Questions on a minibinder for an ArsR-type helix-turn-helix domain

The target is an HTH arsR-type domain-containing protein from the Terrabacteria group, and the sequence shown may be only one domain of it. The site is a surface of helices and connecting loops, where greasy patches lie beside acidic side chains. The binder is an 89-residue minibinder with three helices. Every structure and every outcome here is computed, not measured.

Target sequence: MAEENATSQPTHAVCESDGMPEEELLYDLADLFKVFSDTTRIKILYALMSDELSVNDLAEAIGTSQSAVSHQLRILKQSHLVKFRRDGRNIHYSLADDHVLTILDQGLTHICE
Starting design: MKLSKRQLLRVMAPFDRSEFKEAMMAQLAVWREQQAVLAALGPGNEEERAAVKAEYKGRIKAAKQRALLRIYLRMRRTGRIHPGLSAQQ

Structure prediction before any mutation:
């Protein structure tokens, strides 16, 4: 009885139609890019590129405290850039979808020669 | 030399900018190959596209692991990381 999936009411249909005002869409887009405007968050996203990692794993990989990583992960989760899975006492994070890497790749392509 | 997943993740902490770029570009190179394959398949081939994504997830992870190990061995050989080095700060 898993009928409650997110696709039962296509959310993208609202963005595709005249449902969202142009200005509100621009604010949402600007807020998204603000999340990408932090080097620590960018490093976290690349660390998760093909891996599912705990807060401890990320703290070790980035070279910072677990509390600092947890703070950044909350921001990333609120913006739908990462998702998590509970495994006992540990929470494991991964990228929310393939769009995250597409955005990063385009940005990197633009700034690299 | 064989390093655990946890040990490989720790290698990234002391990376300078060049080493971080090297590790990330190794993964991105394989990811870009995946994107080219998906583009050639076009939309609507959901089963085949999913199979490509599953295969490339493993290949991207392997590329990351190989790059991290290569950088680690170079750092050890050049004295940037000692086996007993620990962060005191």
């Amino acid at each position: 009885m898993a009928e409650e999936n997110a696709t039962s009411q296509p959310t993208h249909a609202v963005c595709e139609s005249d449902g969202m005002p142009e200005e509100e869409l621009l604010y949402d887009l600007a807020d998204l890019f603000k999340v990408f405007s932090d080097t620590t968050r960018i490093k976290i996203l690349y660390a998760l590129m093909s891996d599912e990692l705990s807060v401890n794993d990320l703290a070790e990989a980035i070279g910072t405290s677990q509390s600092a990583v947890s703070h950044q992960l909350r921001i990333l989760k609120q913006s739908h850039l990462v998702k998590f899975r509970r495994d006992g006492r540990n929470i494991h994070y991964s990228l929310a979808d393939d769009h995250v890497l597409t955005i990063l790749d385009q940005g990197l392509t633009h700034i690299c020669e | 030399m064989k390093l655990s997943k946890r040990q490989l993740l720790r290698v990234m902490a002391p990376f300078d900018r060049s080493e971080f770029k090297e590790a990330m570009m190794a993964q991105l190179a394989v990811w870009r190959e995946q994107q080219a394959v998906l583009a050639a398949l076009g939309p609507g081939n959901e089963e085949e596209r999913a199979a490509v994504k599953a295969e490339y997830k493993g290949r991207i992870k392997a590329a990351k692991q190989r790059a991290l190990l290569r950088i680690y061995l170079r750092m050890r050989r050049t004295g940037r990381i000692h086996p007993g080095l620990s962060a005191q700060q």

The target's greasy residues here include Y46, M49, L101 and L108; its acidic ones include D51, D57, E60, D98 and D105. Each design below mutates the incumbent, the best design so far, which at first is the starting design.

Q: If you can, please tell me: with the Q27M/R32M/K61N variant, does the binder become less sticky toward the target?

A: Yes, much less sticky, by prediction. In the incumbent, Q27 on helix 2 rests against target M49, R32 on helix 2 has a salt bridge with D105 and an H-bond to T109, and K61 on helix 3 has a salt bridge with D51. The mutant's placement is too uncertain to read new contacts. Losing R32's charge opposite acidic D105 may contribute. The starting design remains the incumbent.

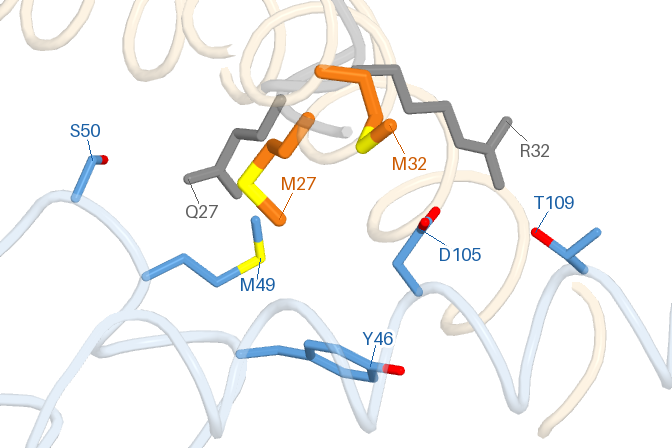
Close-up of Q27M and R32M with the target's Y46, M49, S50, D105 and T109; old side chains are gray, new ones orange and target residues blue. Here and below, any dashes link polar atoms that lie close in one sampled model; only those that persist from model to model count as bonds in the text.

Q: Assume A13R/A23S/Q27M were introduced. Is binding to the target predicted to drop?

A: No, it is predicted to rise clearly. On helix 1, A13 has only a backbone H-bond with target A61; R13 instead has a salt bridge with E60, an H-bond to its backbone, and packing against E60 and G63. On helix 2, A23 touches nothing steadily, while S23 H-bonds to Y46. M27 covers Y46 as well as M49. The new charge opposite E60 may help, though the three mutations arrive together. All three join the incumbent.

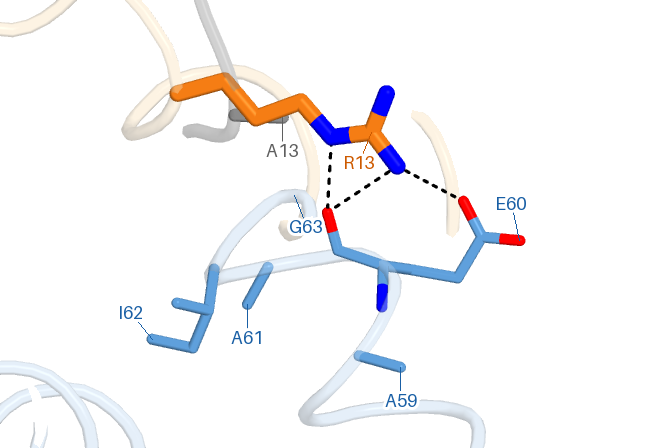
Close-up of A13R with the target's A59, E60, A61, I62 and G63.

Q: Label the P14G/W31Y variant as gain, loss, or neutral with respect to binding.

A: Gain, and a large one by prediction. Residue 14, on helix 1, has no steady target contact before or after. On helix 2, W31 packs against target L101, T102 and D105; Y31 keeps the first two and adds an H-bond to T102. Nearby, R13 exchanges its E60 contacts for a backbone H-bond with A61, and F15 reaches Y46. Proline restricts the backbone, so removing it may matter, but the mutations aren't separated. Both are carried forward.

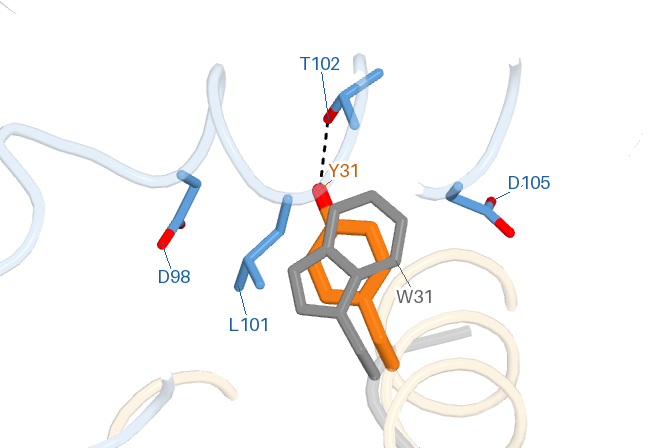
Close-up of W31Y with the target's D98, L101, T102 and D105.

Q: Could M25I/M27N/K61Q weaken the interaction with the target?

A: Yes, the prediction is that it weakens it. On helix 2, M25 packs against target L108, but I25 only grazes C112; M27 covers Y46 and M49, but N27 keeps only M49. On helix 3, K61 loses its salt bridge with D51, and so does the unmutated K64. Polar asparagine probably suits the greasy Y46 and M49 less well than methionine. The incumbent stands.

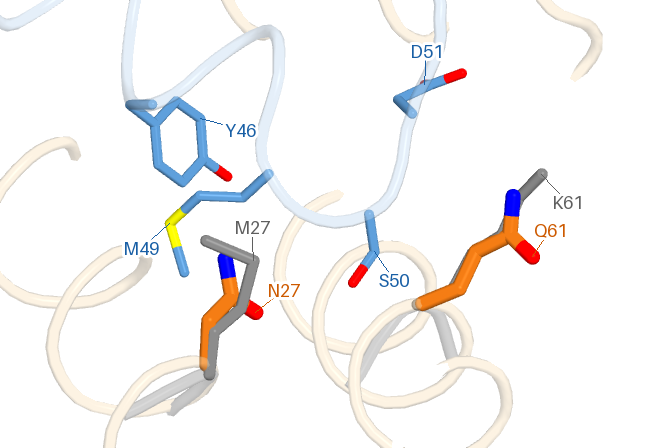
Close-up of M27N and K61Q with the target's Y46, M49, S50 and D51.

Q: Does the K5Q/R6E/L9A variant hold on to the target more tightly?

A: Seemingly not; its predicted grip loosens greatly. All three sit on helix 1. K5 has a salt bridge with target D57, and Q5 has no steady contact. R6 lies at the edge of E60, and E6 loses even that. L9 packs against L53, D57, E60 and A61, whereas A9 only skims the last two. Replacing positive charge with negative near acidic residues is a plausible cause, though L9A may share it. The incumbent is unchanged.

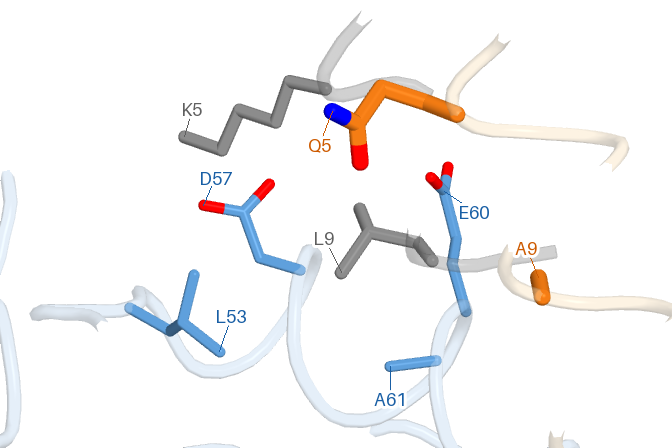
Close-up of L9A and K5Q with the target's L53, D57, E60 and A61.

Q: Indicate whether R13Y/L28I/K64A raises, lowers, or preserves binding to the target.

A: Lowers it, by a wide predicted margin. In the incumbent, R13 on helix 1 has a backbone H-bond with target A61, and L28 on helix 2 packs against D105 and L108. K64 on helix 3 H-bonds to the backbone of Y46, A47 and M49 and has a salt bridge with D51. The model gives no reliable placement for the mutant, so the cause stays open. None of these mutations is kept.

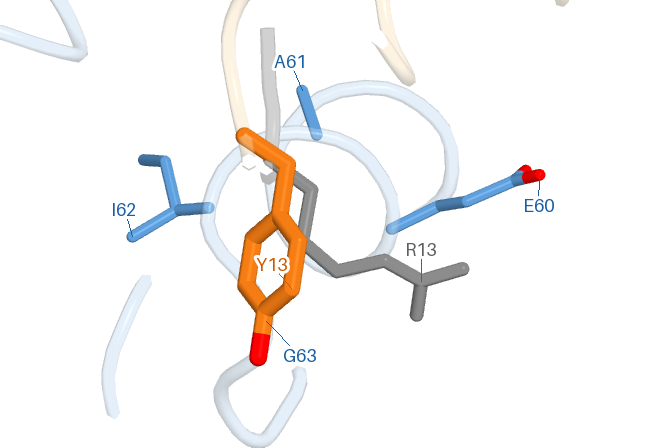
Close-up of R13Y with the target's E60, A61, I62 and G63.

Q: If you can, please tell me: with the F20L/Y31W/K61N variant, does the binder become less sticky toward the target?

A: No, about equally sticky, by prediction. On helix 2, F20 packs against target I42, K43 and Y46, while L20 keeps only Y46; W31 gains D105 but loses the H-bond to T102. On helix 3, N61 gives up the salt bridge with D51 and just brushes S50. Leucine and tryptophan are both hydrophobic, which may preserve enough of the contact. With no improvement, the incumbent stays.

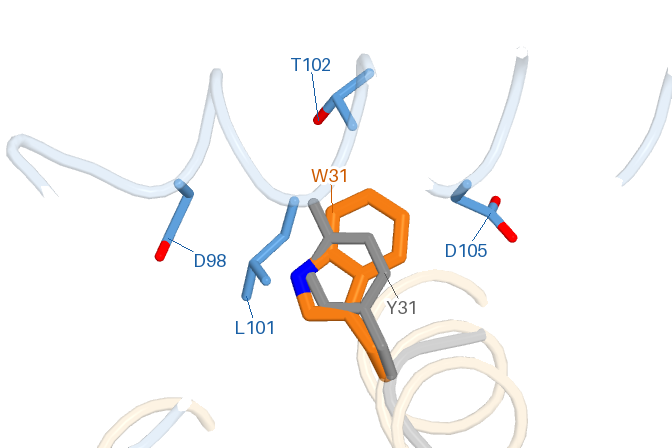
Close-up of Y31W with the target's D98, L101, T102 and D105.

Q: Assume R13L/R32Q/K57Q were introduced. Is binding to the target predicted to drop?

A: Yes, predicted to drop sharply. L13, on helix 1, keeps the backbone H-bond with target A61 but loses G63. On helix 2, Q32 still H-bonds to D105 and T109, without R32's salt bridge to D105. On helix 3, residue 57 merely skims S50 either way. Loss of the charge opposite D105 may be important, but R13L is not ruled out. The incumbent holds.

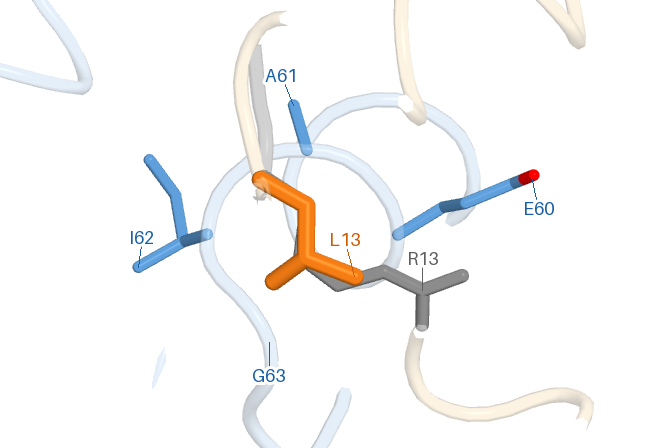
Close-up of R13L with the target's E60, A61, I62 and G63.

Q: Label the L9V/F15L/F20W variant as gain, loss, or neutral with respect to binding.

A: Loss, by prediction. V9, on helix 1, no longer reaches target L53, though it keeps D57, E60 and A61. L15, in a loop, has only marginal contact with Y46, where F15 packs firmly. W20, on helix 2, keeps K43 and Y46 but loses I42. Valine's smaller side chain may leave L53 less well covered; the other two mutations could also contribute. The incumbent remains.

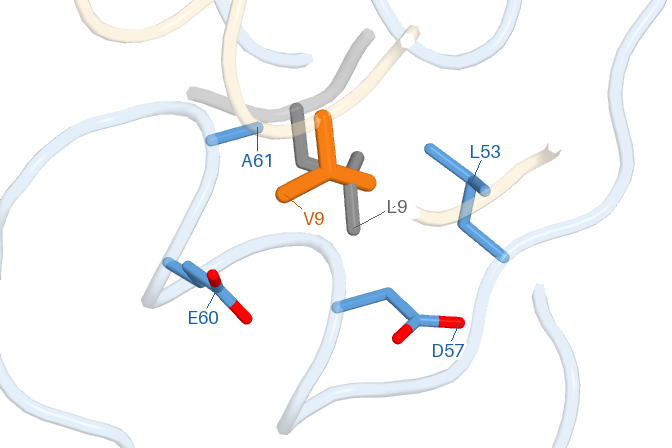
Close-up of L9V with the target's L53, D57, E60 and A61.

Q: Could F15L/Y31W/K64M weaken the interaction with the target?

A: Unlikely; it is predicted to stay similar. L15 in the loop keeps target Y46 this time. On helix 2, W31 loses the H-bond to T102 but covers D98, L101, T102 and D105. On helix 3, M64 packs against Y46 and S50, losing K64's backbone H-bonds and its salt bridge with D51. The wider aromatic contact may offset those polar losses. The incumbent is kept.

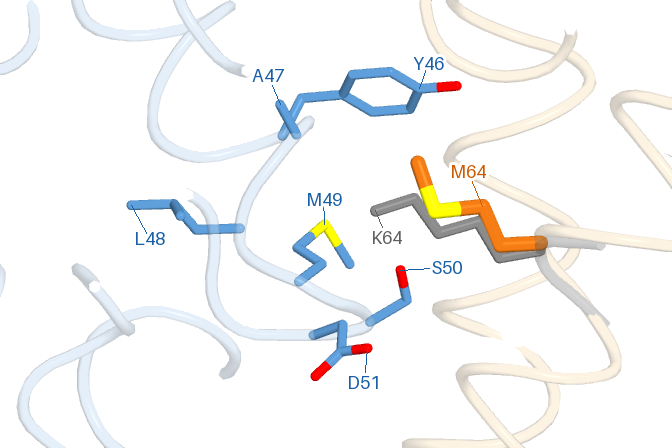
Close-up of K64M with the target's Y46, A47, L48, M49, S50 and D51.

Q: Does the F15L/Y31F/E48A variant hold on to the target more tightly?

A: Seemingly yes, with a clear predicted improvement. L15 keeps its loop contact with target Y46. On helix 2, F31 gives up the H-bond to T102 but packs against D98, L101 and T102. Residue 48, on helix 3, has no steady contact before or after. Elsewhere, L28 gains M49 and Q34 H-bonds to D98. Phenylalanine keeps the aromatic ring without a polar hydroxyl, which may suit L101, but credit can't be divided. All three mutations enter the incumbent.

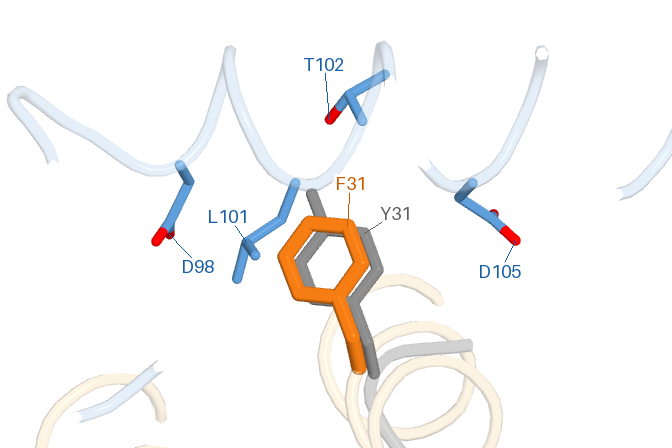
Close-up of Y31F with the target's D98, L101, T102 and D105.

Q: Indicate whether M12F/I60Q/K64R raises, lowers, or preserves binding to the target.

A: Lowers it, by prediction. On helix 1, F12 keeps M12's contacts with target Y46, A47 and A61 and adds K43. On helix 3, Q60 only skims the surface where I60 packs against S50, and R64 loses the H-bond to M49's backbone and the salt bridge with D51. Arginine is bulkier than lysine, so equal charge may not mean an equal fit. The incumbent stays.

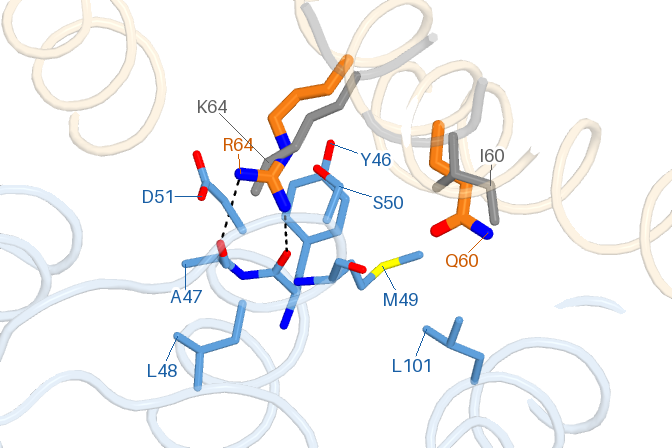
Close-up of K64R and I60Q with the target's Y46, A47, L48, M49, S50, D51 and L101.

Q: If you can, please tell me: with the S23E/L28F variant, does the binder become less sticky toward the target?

A: Yes, far less sticky, by prediction. Both positions are on helix 2. E23 keeps the H-bond to target Y46. F28 touches more than L28 did, adding L101, L104 and L108 to M49 and D105. Those contacts don't explain the loss. The larger ring may disturb its neighbors: L15 loses Y46, and M24 loses M49. The incumbent is retained.

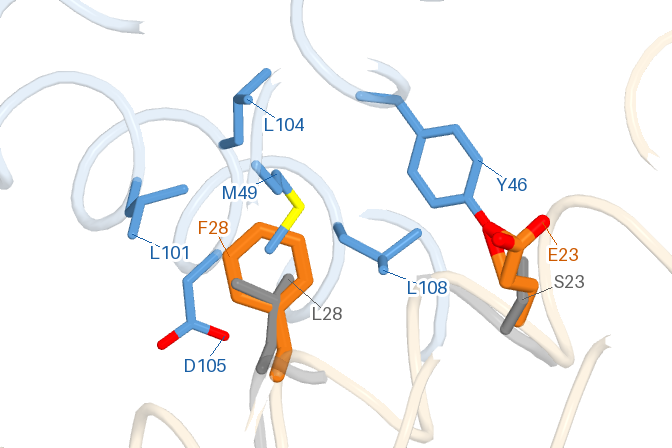
Close-up of L28F and S23E with the target's Y46, M49, L101, L104, D105 and L108.

Q: Assume M12D/M27R/L28I were introduced. Is binding to the target predicted to drop?

A: Yes, predicted to drop steeply. In the incumbent, M12 on helix 1 packs against target Y46, A47 and A61; on helix 2, M27 covers Y46 and M49, and L28 covers M49 and D105. The mutant's pose can't be trusted, so its contacts are unknown. Charged side chains at 12 and 27 probably suit these largely greasy surroundings poorly. The incumbent doesn't change.

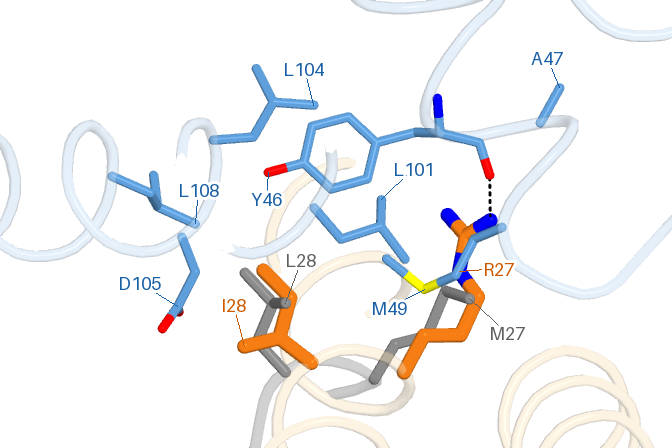
Close-up of L28I and M27R with the target's Y46, A47, M49, L101, L104, D105 and L108.

Q: Label the R6N/M12R/K61V variant as gain, loss, or neutral with respect to binding.

A: Loss, and a large one by prediction. On helix 1, R6 has a salt bridge with target E60, and M12 packs against Y46, A47 and A61. On helix 3, K61 has a salt bridge with D51. No dependable pose shows what replaces them. Arginine's charge may sit badly in M12's greasy spot, though two salt-bridging residues are also removed. The incumbent survives.

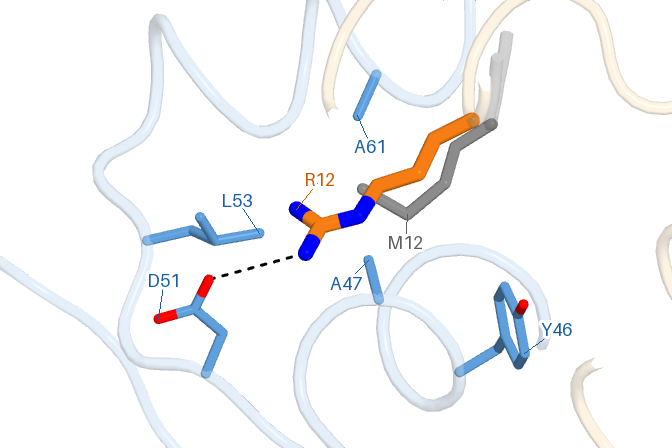
Close-up of M12R with the target's Y46, A47, D51, L53 and A61.

Q: Could M12Q/M24L/K64N weaken the interaction with the target?

A: Yes, it likely weakens it a great deal. Q12, on helix 1, keeps target Y46 but loses A47 and A61. L24, on helix 2, matches M24's contacts with Y46, M49 and L108. On helix 3, N64 H-bonds to S50 but loses K64's backbone H-bonds and its salt bridge with D51. Polar glutamine may suit the two alanines less than methionine, but K64N could matter too. The incumbent stays in place.

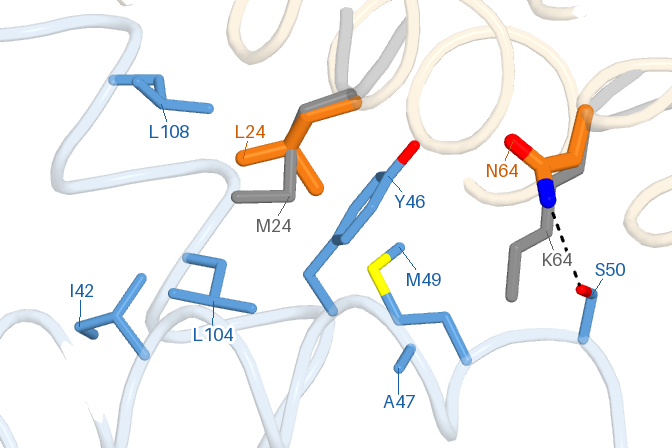
Close-up of M24L and K64N with the target's I42, Y46, A47, M49, S50, L104 and L108.

Q: Does the F20H/S23Y variant hold on to the target more tightly?

A: Seemingly not; its predicted grip loosens severely. On helix 2, H20 retains target K43 but loses I42 and Y46, while Y23 still packs against Y46 and now H-bonds to its backbone. M12 and L15 also lose Y46. Histidine is smaller and more polar than phenylalanine, a likely handicap here, though S23Y may add to it. Neither mutation is adopted.

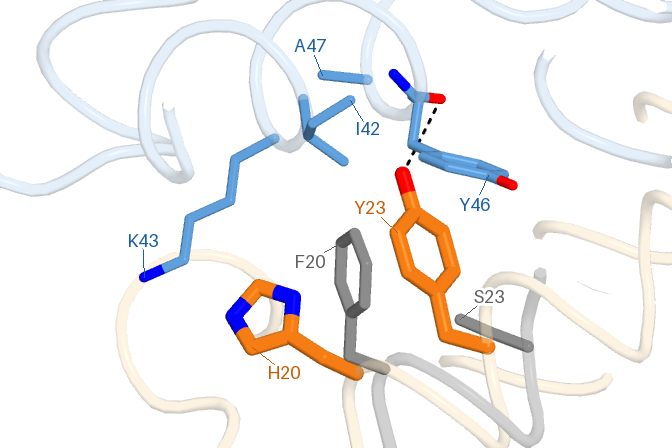
Close-up of F20H and S23Y with the target's I42, K43, Y46 and A47.

Q: Indicate whether F31L/I60L/K61Y raises, lowers, or preserves binding to the target.

A: Lowers it, by a large predicted margin. On helix 2, L31 packs against target L101 and D105 but loses D98 and T102, and Q34's H-bond to D98 disappears. On helix 3, L60 keeps S50, while Y61 skims S50 and D51 without K61's salt bridge. Leucine lacks the aromatic ring, a possible reason, but K61Y is confounded with it. The incumbent is untouched.

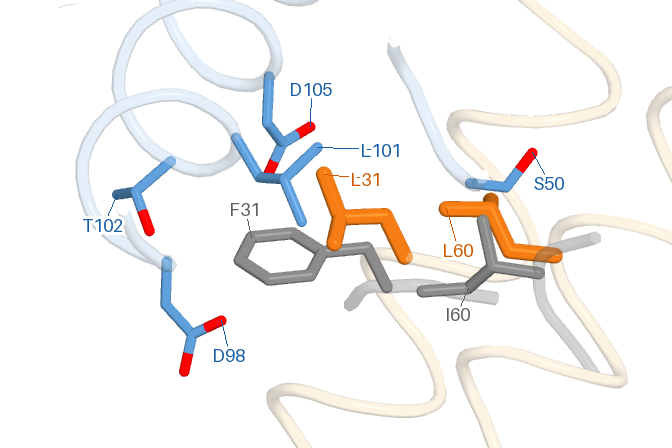
Close-up of F31L and I60L with the target's S50, D98, L101, T102 and D105.

Q: Assume M12L/F20H/K57N were introduced. Is binding to the target predicted to drop?

A: Yes, predicted to drop heavily. L12, on helix 1, keeps target A61 but loses Y46 and A47. H20, on helix 2, again keeps only K43. N57, on helix 3, gains an H-bond to S50. That polar gain apparently doesn't compensate for the lost hydrophobic contact around Y46. The incumbent stands.

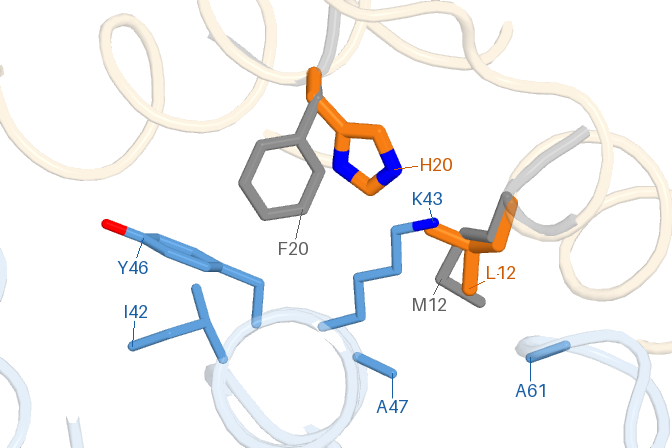
Close-up of M12L and F20H with the target's I42, K43, Y46, A47 and A61.

The overall best is therefore the F15L/Y31F/E48A design, built on A13R/A23S/Q27M and P14G/W31Y. It is predicted to bind far better than the starting design.

Final design: MKLSKRQLLRVMRGLDRSEFKESMMAMLAVFREQQAVLAALGPGNEEARAAVKAEYKGRIKAAKQRALLRIYLRMRRTGRIHPGLSAQQ

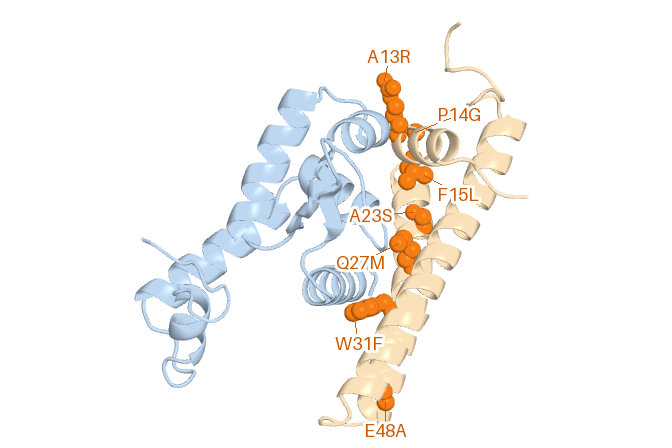
The whole final complex, with the target pale blue, the binder pale orange, and side chains that differ from the start as orange spheres.

What does this target want from a binder? The predictions favor a greasy core around target Y46, M49 and L101, ringed by positive charge. M12, L15, F20, M24 and M27 cover Y46, with L28 beside M49 and D105. Every replacement tried at 12 or 28 belongs to a losing design, as does histidine at 20, twice; leucine at 20 appears in a level one. Position 31 favors an aromatic side chain: tyrosine and phenylalanine appear in gains, tryptophan in level designs, and leucine in a loss. L9 seems better than alanine or valine.

Around this core, K5, R6, R32 and K61 face D57, E60, D105 and D51. Keeping arginine at 32 looks prudent, since both replacements come with large losses. K61 is less clear-cut, because asparagine there appears in one level design. K64 reaches both backbone and D51, yet methionine is tolerated once. The predictions advise against acidic residues on helix 1 and polar or charged ones at 12 and 27. Because nearly all these mutations were tested in groups, each lesson is a lead to test singly, not a rule.